Side-chain replacements in a minibinder for EutM

The target is the bacterial ethanolamine utilization microcompartment protein EutM: MSNALGMIETKGLVGAIEAADAMMKAANVSLVGKVQVGGGLITVMVRGDVGAVKAATEAGADAAQRVGEFLSVHVIPRPHSDIEKILPTNL

The starting binder has 89 residues: GLVISYERITIRKNDDELYEFTVVVKFEDGTRKTLKTYSPASNIEYILNMLLIILLAYAEGEEEVDELYDLREIIRERMEKILEEILRQ

In silico complex, binder last:
Amino acid sequence: MSNALGMIETKGLVGAIEAADAMMKAANVSLVGKVQVGGGLITVMVRGDVGAVKAATEAGADAAQRVGEFLSVHVIPRPHSDIEKILPTNL
Amino acid sequence: GLVISYERITIRKNDDELYEFTVVVKFEDGTRKTLKTYSPASNIEYILNMLLIILLAYAEGEEEVDELYDLREIIRERMEKILEEILRQ
Repeated sequence: MSNALGMIETKGLVGAIEAADAMMKAANVSLVGKVQVGGGLITVMVRGDVGAVKAATEAGADAAQRVGEFLSVHVIPRPHSDIEKILPTNL
Repeated sequence: GLVISYERITIRKNDDELYEFTVVVKFEDGTRKTLKTYSPASNIEYILNMLLIILLAYAEGEEEVDELYDLREIIRERMEKILEEILRQ
């Protein structure tokens, strides 16, 4: 049913943890990945309906900004089914 | 089918370990989409997959999906060249 994808990029684990916690508290979203990309970049991903994902990513971005580790946010309201093959959800 | 191409790729050093990647793509109808995200130079696969995730949302049908996979490879080649130039001293 709910299929939107939200992603927050942080520089550092503290920002990623704070973002993930804030996202889960702010809206009904599922955490589907926390990926170490390299160079300190960590990408946190959530899924849920569009409204929930937007609310979650806003809260998560604010949380990461408060610790100075926010880099970016992306929201894809209706991702293509092929993304399951390319999402960096493993390590 | 939808024909798209990249219009601009910019890579800018963000800090000692990360680069900021900006990719502007243009659709056949003149619409533009900009991806701005981050990666170490050693992991451009991450950037390419993020771009593909975003662009796949616009694809209608198998042909347009295939066009986006082809575009990803074209962008990969350009990013690798730009990074070689940036990292060359």

The site spans target strands bearing Glu9, Lys11, Leu41, Thr43 and Leu71, a loop bearing His80, and a helical patch around Ile83 and Ile86. The binder meets it mainly with its strands and first helix. All structures and binding changes here are computed, not measured. Each round tests one or more replacements on the incumbent, the best design so far.

Round 1. With the starting design as the baseline, Tyr38Ile sharply lowers predicted affinity. On the binder's third strand, tyrosine lies against target Leu71 and Ser72, whereas isoleucine reaches only target Leu41. Other binder contacts with target Gly39 and Leu41 disappear too. A short, branched side chain seems a poor substitute for a broad ring, and Tyr38 stays.

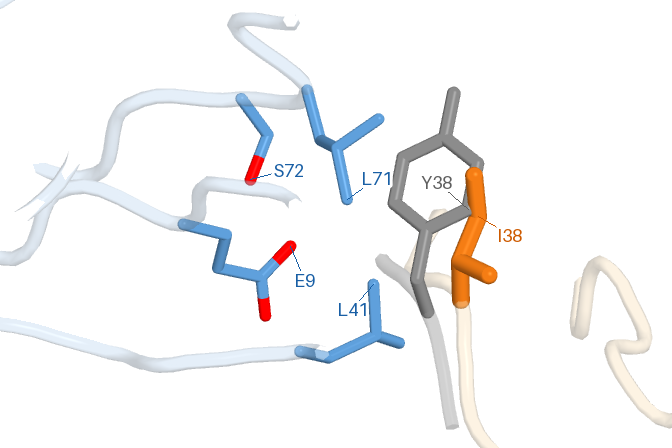
Tyr38Ile beside target Glu9, Leu41, Leu71 and Ser72, with the old side chain gray, the new one orange and target residues blue. In every panel, a dashed line is a polar contact in that particular model; the text follows the consensus of the predictions, so the two can differ.

Round 2. Swapped into the incumbent, Lys13Arg impairs modelled binding. Neither side chain at this first-strand position makes lasting contact with EutM. The binder's first helix gains a contact with target Ile86 and loses those with Leu87 and Pro88, but no direct cause is evident. Lys13 remains.

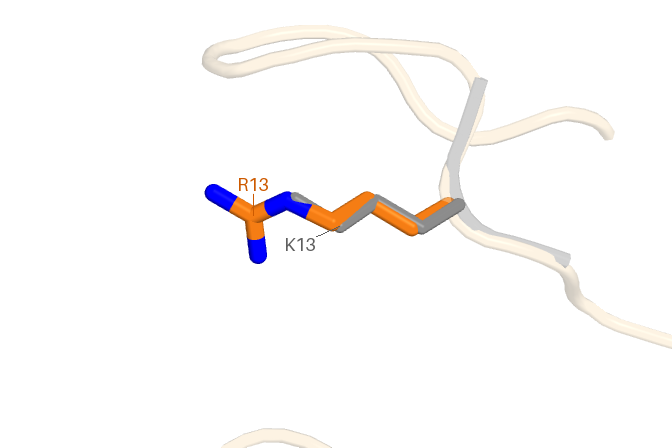
Lys13Arg, with no target residue close enough to draw.

Round 3. The model suggests that Asn14Tyr leaves affinity higher than before. Asparagine on the binder's first strand only grazes target Leu71, while tyrosine rests against it. The larger ring plausibly shields more of that hydrophobic side chain from water. This design becomes the incumbent.

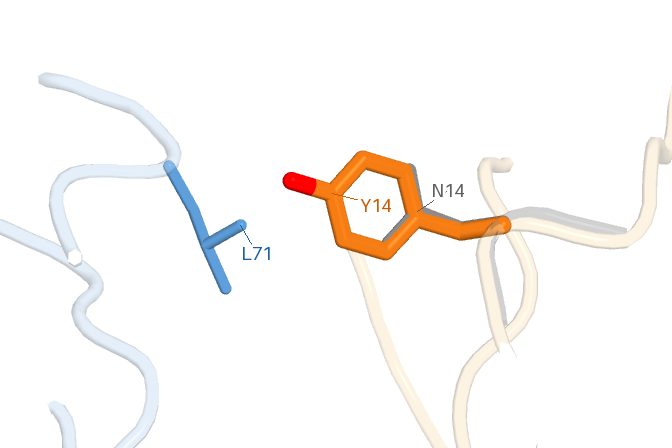
Asn14Tyr beside target Leu71.

Round 4. In a word, the prediction for Tyr14Phe is worse. Phenylalanine still meets target Leu71, although binder Tyr46 loses its packing against target Glu9. The two rings differ only by a hydroxyl, so that group appears useful, for reasons these contacts leave unclear. Tyr14 is kept.

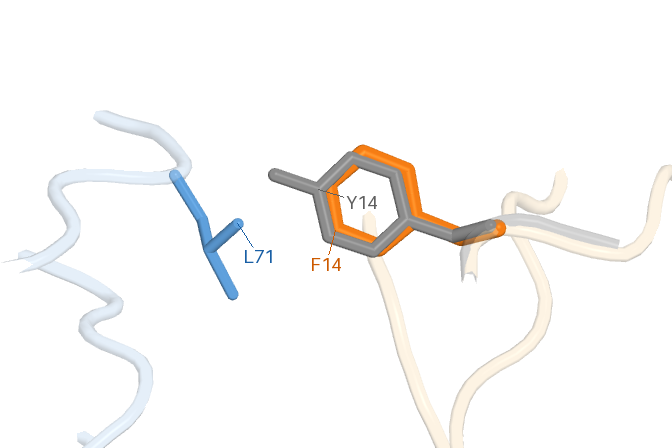
Tyr14Phe beside target Leu71.

Round 5. Relative to the incumbent, Leu18Met greatly lowers computed affinity. Leucine on the binder's second strand fits against target Gly39 and Leu41. Methionine trades Gly39 for target Lys11, while binder Glu17 loses its salt bridge to that lysine and binder Ile54 leaves target His74. Leucine's compact shape may matter as much as its hydrophobicity, and it stays.

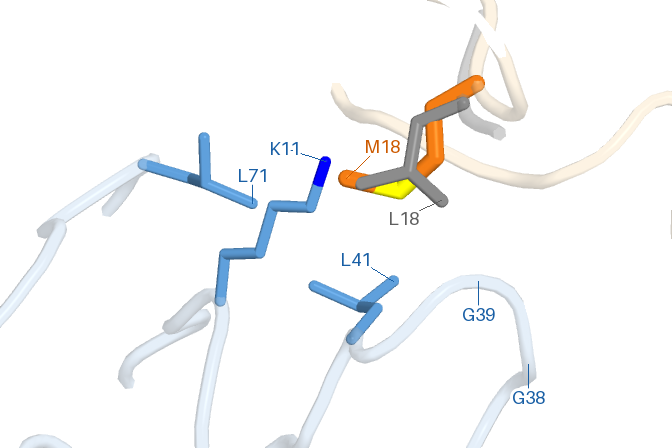
Leu18Met near target Lys11, Gly39 and Leu41.

Round 6. Introduced together, Glu17His/Tyr38Phe/Leu56Thr impair predicted binding. Histidine in the binder loop stays against target Gly39 but gives up the salt bridge to Lys11. Phe38 keeps target Leu71 and adds a backbone hydrogen bond to Glu9, while Thr56, in the first helix, still touches target His80. The lost charge pair is a plausible cause, though no replacement is isolated. All three are dropped.

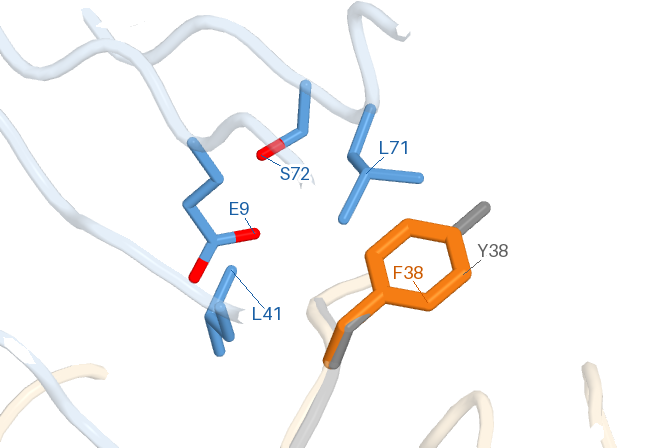
Tyr38Phe near target Glu9, Leu41, Leu71 and Ser72.

Round 7. The model suggests that Asp15Gln leaves affinity far lower than before. Aspartate on the binder's first strand forms a salt bridge with target Lys11, whereas neutral glutamine merely brushes Lys11 and Glu69. Binder Glu17 also loses its bridge to the lysine. Binder Asp16 forms one instead, evidently without making up the loss, so Asp15 remains.

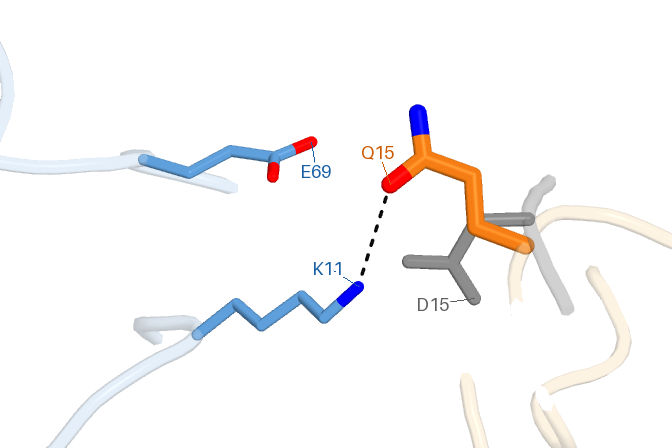
Asp15Gln near target Lys11 and Glu69.

Round 8. Summed up in a word, the prediction for Val23Ala/Ala57Glu/Met79Ile is better. Binder positions 23, in the second strand, and 79, in the second helix, lie off the interface. In the first helix, Glu57 extends where alanine hardly reaches, lying against target Ile76 and Arg78 and hydrogen bonding to the Arg78 backbone. Binder Lys36, Tyr38 and Ile53 also gain contacts. Glu57 offers the most visible explanation, but the credit cannot be divided. All three enter the incumbent.

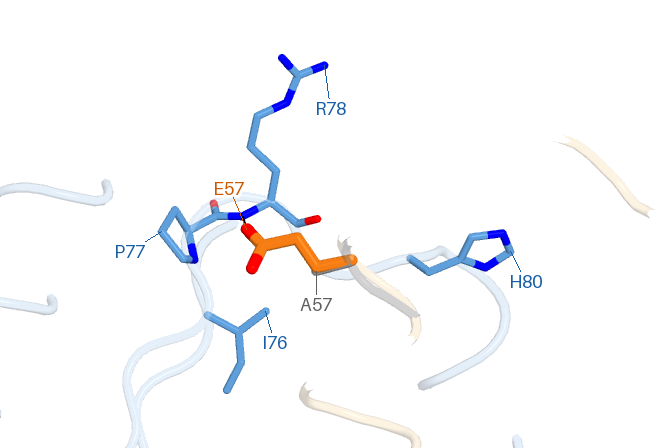
Ala57Glu near target Ile76, Pro77, Arg78 and His80.

Round 9. Against this new baseline, Tyr46Phe lowers predicted affinity. Tyrosine in the binder's first helix hydrogen bonds to target Glu9 and Thr43. Phenylalanine keeps the hydrophobic contacts with target Val37 and Leu41 but loses those bonds and its contact with Pro88. This mixed patch appears to suit a ring with a polar tip, and Tyr46 is retained.

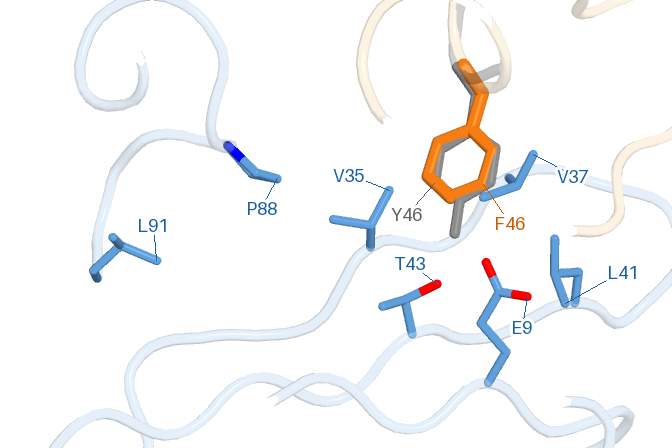
Tyr46Phe among target Glu9, Val37, Leu41, Thr43 and Pro88.

Round 10. Swapped into the present incumbent, Lys13Arg does not appreciably alter modelled binding. Position 13 again stays off the target. Binder Tyr69 gains a hydrogen bond to target Asp82, while binder Tyr38 loses target Leu41. The penalty in round 2 may therefore depend on the surrounding design. The replacement is not adopted.

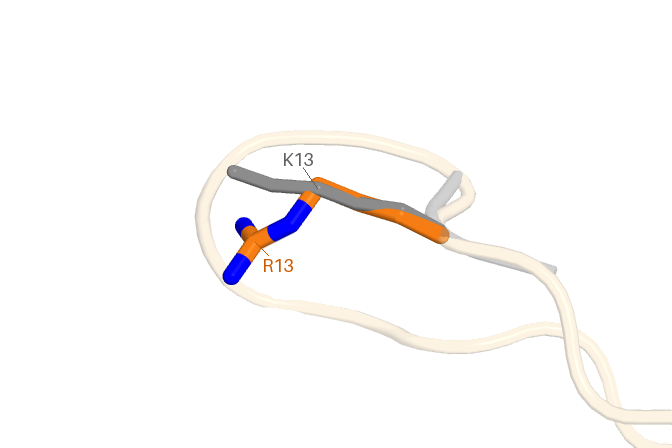
Lys13Arg, shown without target residues because none is near enough.

Round 11. The model suggests that Glu17Lys/Leu18Gln/Asn43Trp leave affinity far lower than before. The binder cannot be placed reliably, so its new contacts are unknown. Chemically, the set puts a positive charge near target Lys11, makes the partner of target Leu41 polar, and adds bulk where a loop asparagine hydrogen bonds to the backbone of target Val37. Any of these could contribute, and none is kept.

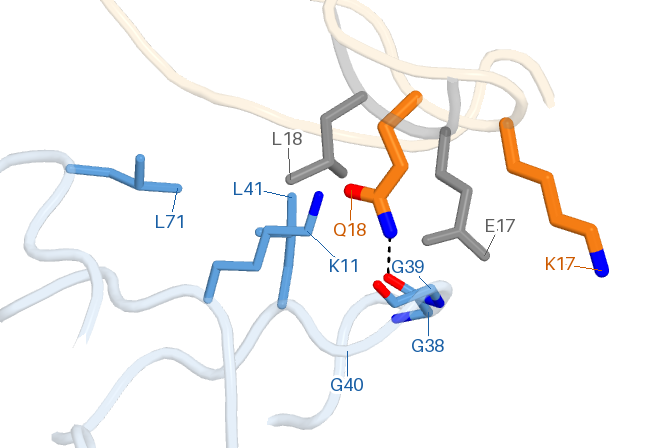
Leu18Gln and Glu17Lys near target Lys11, Gly39 and Leu41.

Round 12. The one-word prediction for Tyr38Phe is neutral. Phenylalanine keeps target Leu71, exchanges Leu41 for Ser72 and makes a backbone hydrogen bond to target Glu9. Beside the isoleucine result, this suggests that the ring matters and its hydroxyl is dispensable. It also points suspicion in round 6 toward the other two replacements. The incumbent stands.

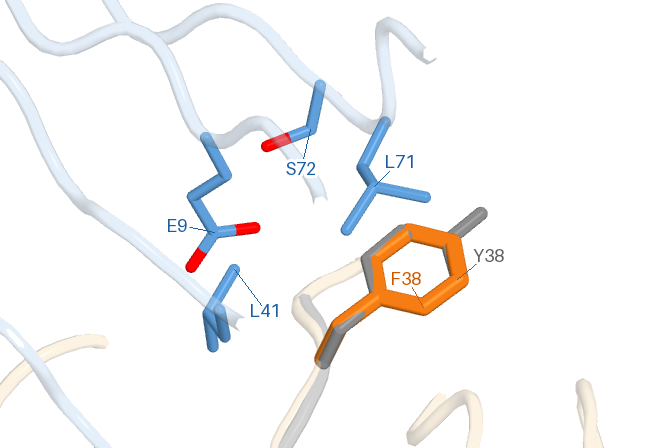
Tyr38Phe alongside target Glu9, Leu41, Leu71 and Ser72.

Round 13. Compared with the incumbent, Glu57Gln keeps predicted affinity near baseline. Glutamine holds on to target Ile76 but loses both the packing and the hydrogen bond at Arg78. Neither that link nor the negative charge seems essential, and any benefit at this position may come from reaching Ile76. Glu57 stays.

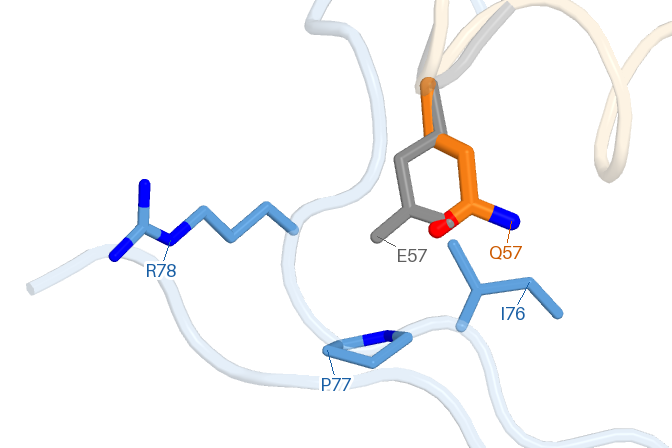
Glu57Gln near target Ile76, Pro77 and Arg78.

Round 14. Placed in the incumbent, Leu56Gln impairs computed binding. Leucine in the binder's first helix lies against target His80. Glutamine keeps that contact, reaches target Pro79 and adds hydrogen bonding with His80, so the contacts alone do not explain the decline. Perhaps shedding water from a polar amide costs more than the new bonding repays. Leu56 remains.

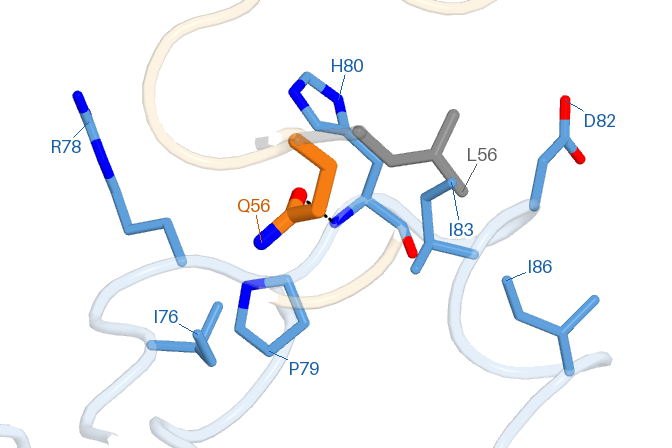
Leu56Gln near target Pro79, His80, Ile83 and Ile86.

Round 15. The model suggests that Leu51Phe leaves affinity higher than before. Neither side chain at this first-helix position engages EutM. Nearby, binder Asn49 gains contact with target Ile86, and binder Met50 loses target His74. The larger ring may adjust how the helix sits, but the contacts do not establish why it helps. This design becomes the incumbent.

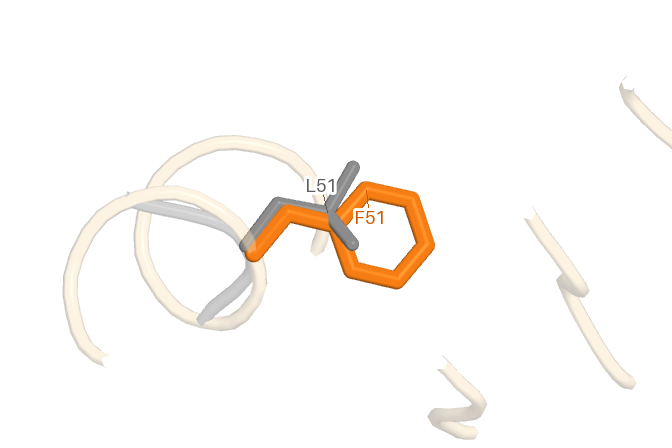
Leu51Phe, with no target residue within drawing range.

Round 16. In a word, Tyr38Phe is predicted to be neutral in this background too. Both rings touch target Leu41 and Leu71, and both residues hydrogen bond through their backbone to target Glu9. Phenylalanine's added contact with target Ser72 brings no clear benefit, so tyrosine stays.

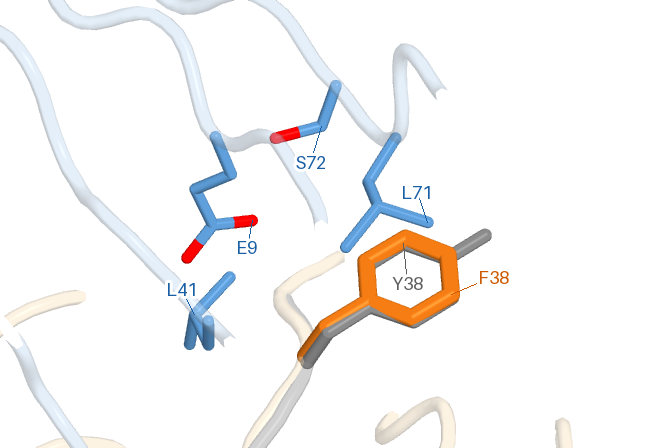
Tyr38Phe with target Glu9, Leu41, Leu71 and Ser72.

Round 17. With the incumbent as the baseline, Asp15Gly lowers predicted affinity. Glycine removes a possible repulsion from target Glu69, but also the packing and salt bridge with target Lys11. As with glutamine, binder Glu17 loses its bridge too. Pairing with the lysine apparently outweighs the nearby like charge, and Asp15 is kept.

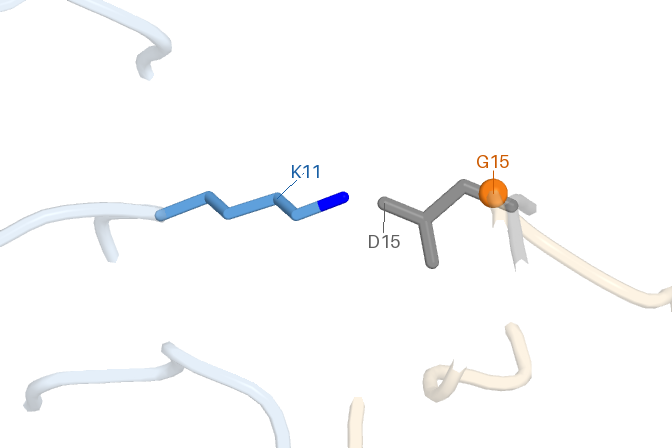
Asp15Gly beside target Lys11.

Round 18. Swapped into the incumbent, Glu28Gly leaves modelled binding essentially unaltered. This binder loop position makes no sustained contact with EutM in either form, which fits its tolerance for losing a side chain. The replacement is not carried forward.

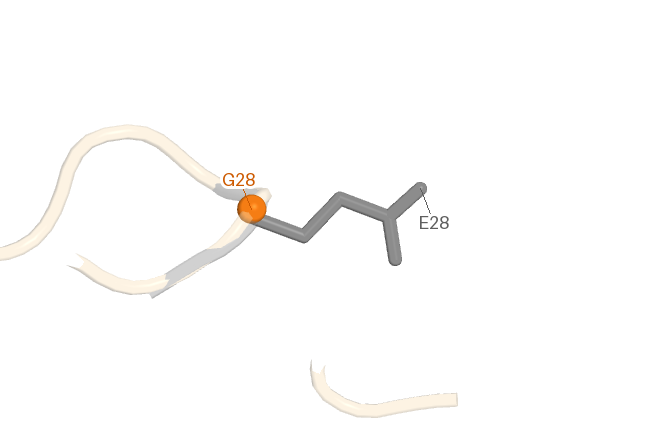
Glu28Gly, with no target residue near enough to show.

Round 19. The model suggests that Glu28Gly/Tyr38Phe/Asp66Glu leave affinity about where it was. Binder positions 28 and 66, the latter in the second helix, are away from the interface. Phe38 preserves tyrosine's contacts and adds target Ser72, as in round 16. The incumbent is unchanged.

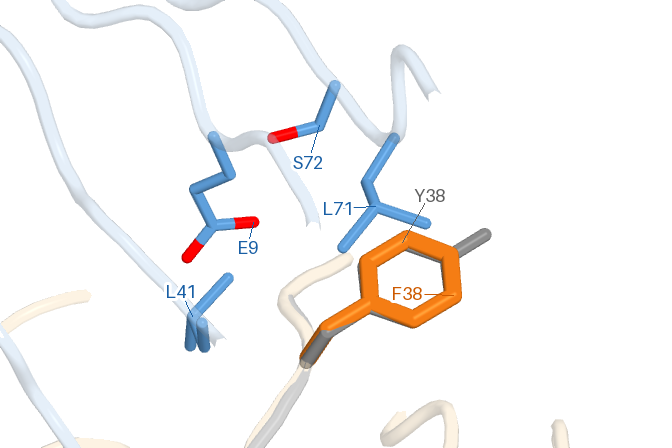
Tyr38Phe next to target Glu9, Leu41, Leu71 and Ser72.

The best design carries Asn14Tyr/Val23Ala/Leu51Phe/Ala57Glu/Met79Ile and is predicted to bind far better than the starting one, with a confidently modelled interface. Its sequence is: GLVISYERITIRKYDDELYEFTAVVKFEDGTRKTLKTYSPASNIEYILNMFLIILLEYAEGEEEVDELYDLREIIRERIEKILEEILRQ

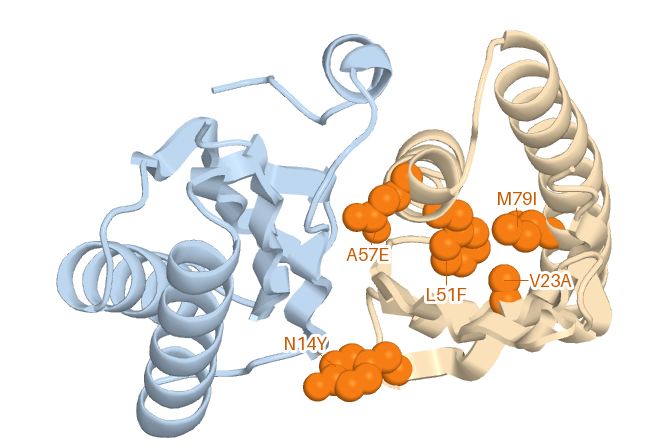
The final complex, with the target pale blue, the binder pale orange and side chains that differ from the start as orange spheres.

Against EutM, the predictions favor aromatic rings at three binder positions. Position 38 accepts tyrosine or phenylalanine over target Leu71. Position 46 prefers tyrosine, which hydrogen bonds to target Glu9 and Thr43. So does position 14, where in the final model tyrosine covers target Leu71 and hydrogen bonds to Glu69, a possible reason for its edge over phenylalanine.

They also favor acidic partners for target Lys11, clearly Asp15 and probably Glu17, with binder Leu18 fitted against target Gly39 and Leu41. Along the first helix, Leu56 suits target His80, and glutamate or glutamine at 57 reaches target Ile76. Binder Leu52 and Ile53 cover target Ile86, though neither is varied here, and Phe51 appears to help indirectly. The predictions argue against removing the charge at 15, stripping the hydroxyl from 14 or 46, and placing methionine at 18, isoleucine at 38 or glutamine at 56.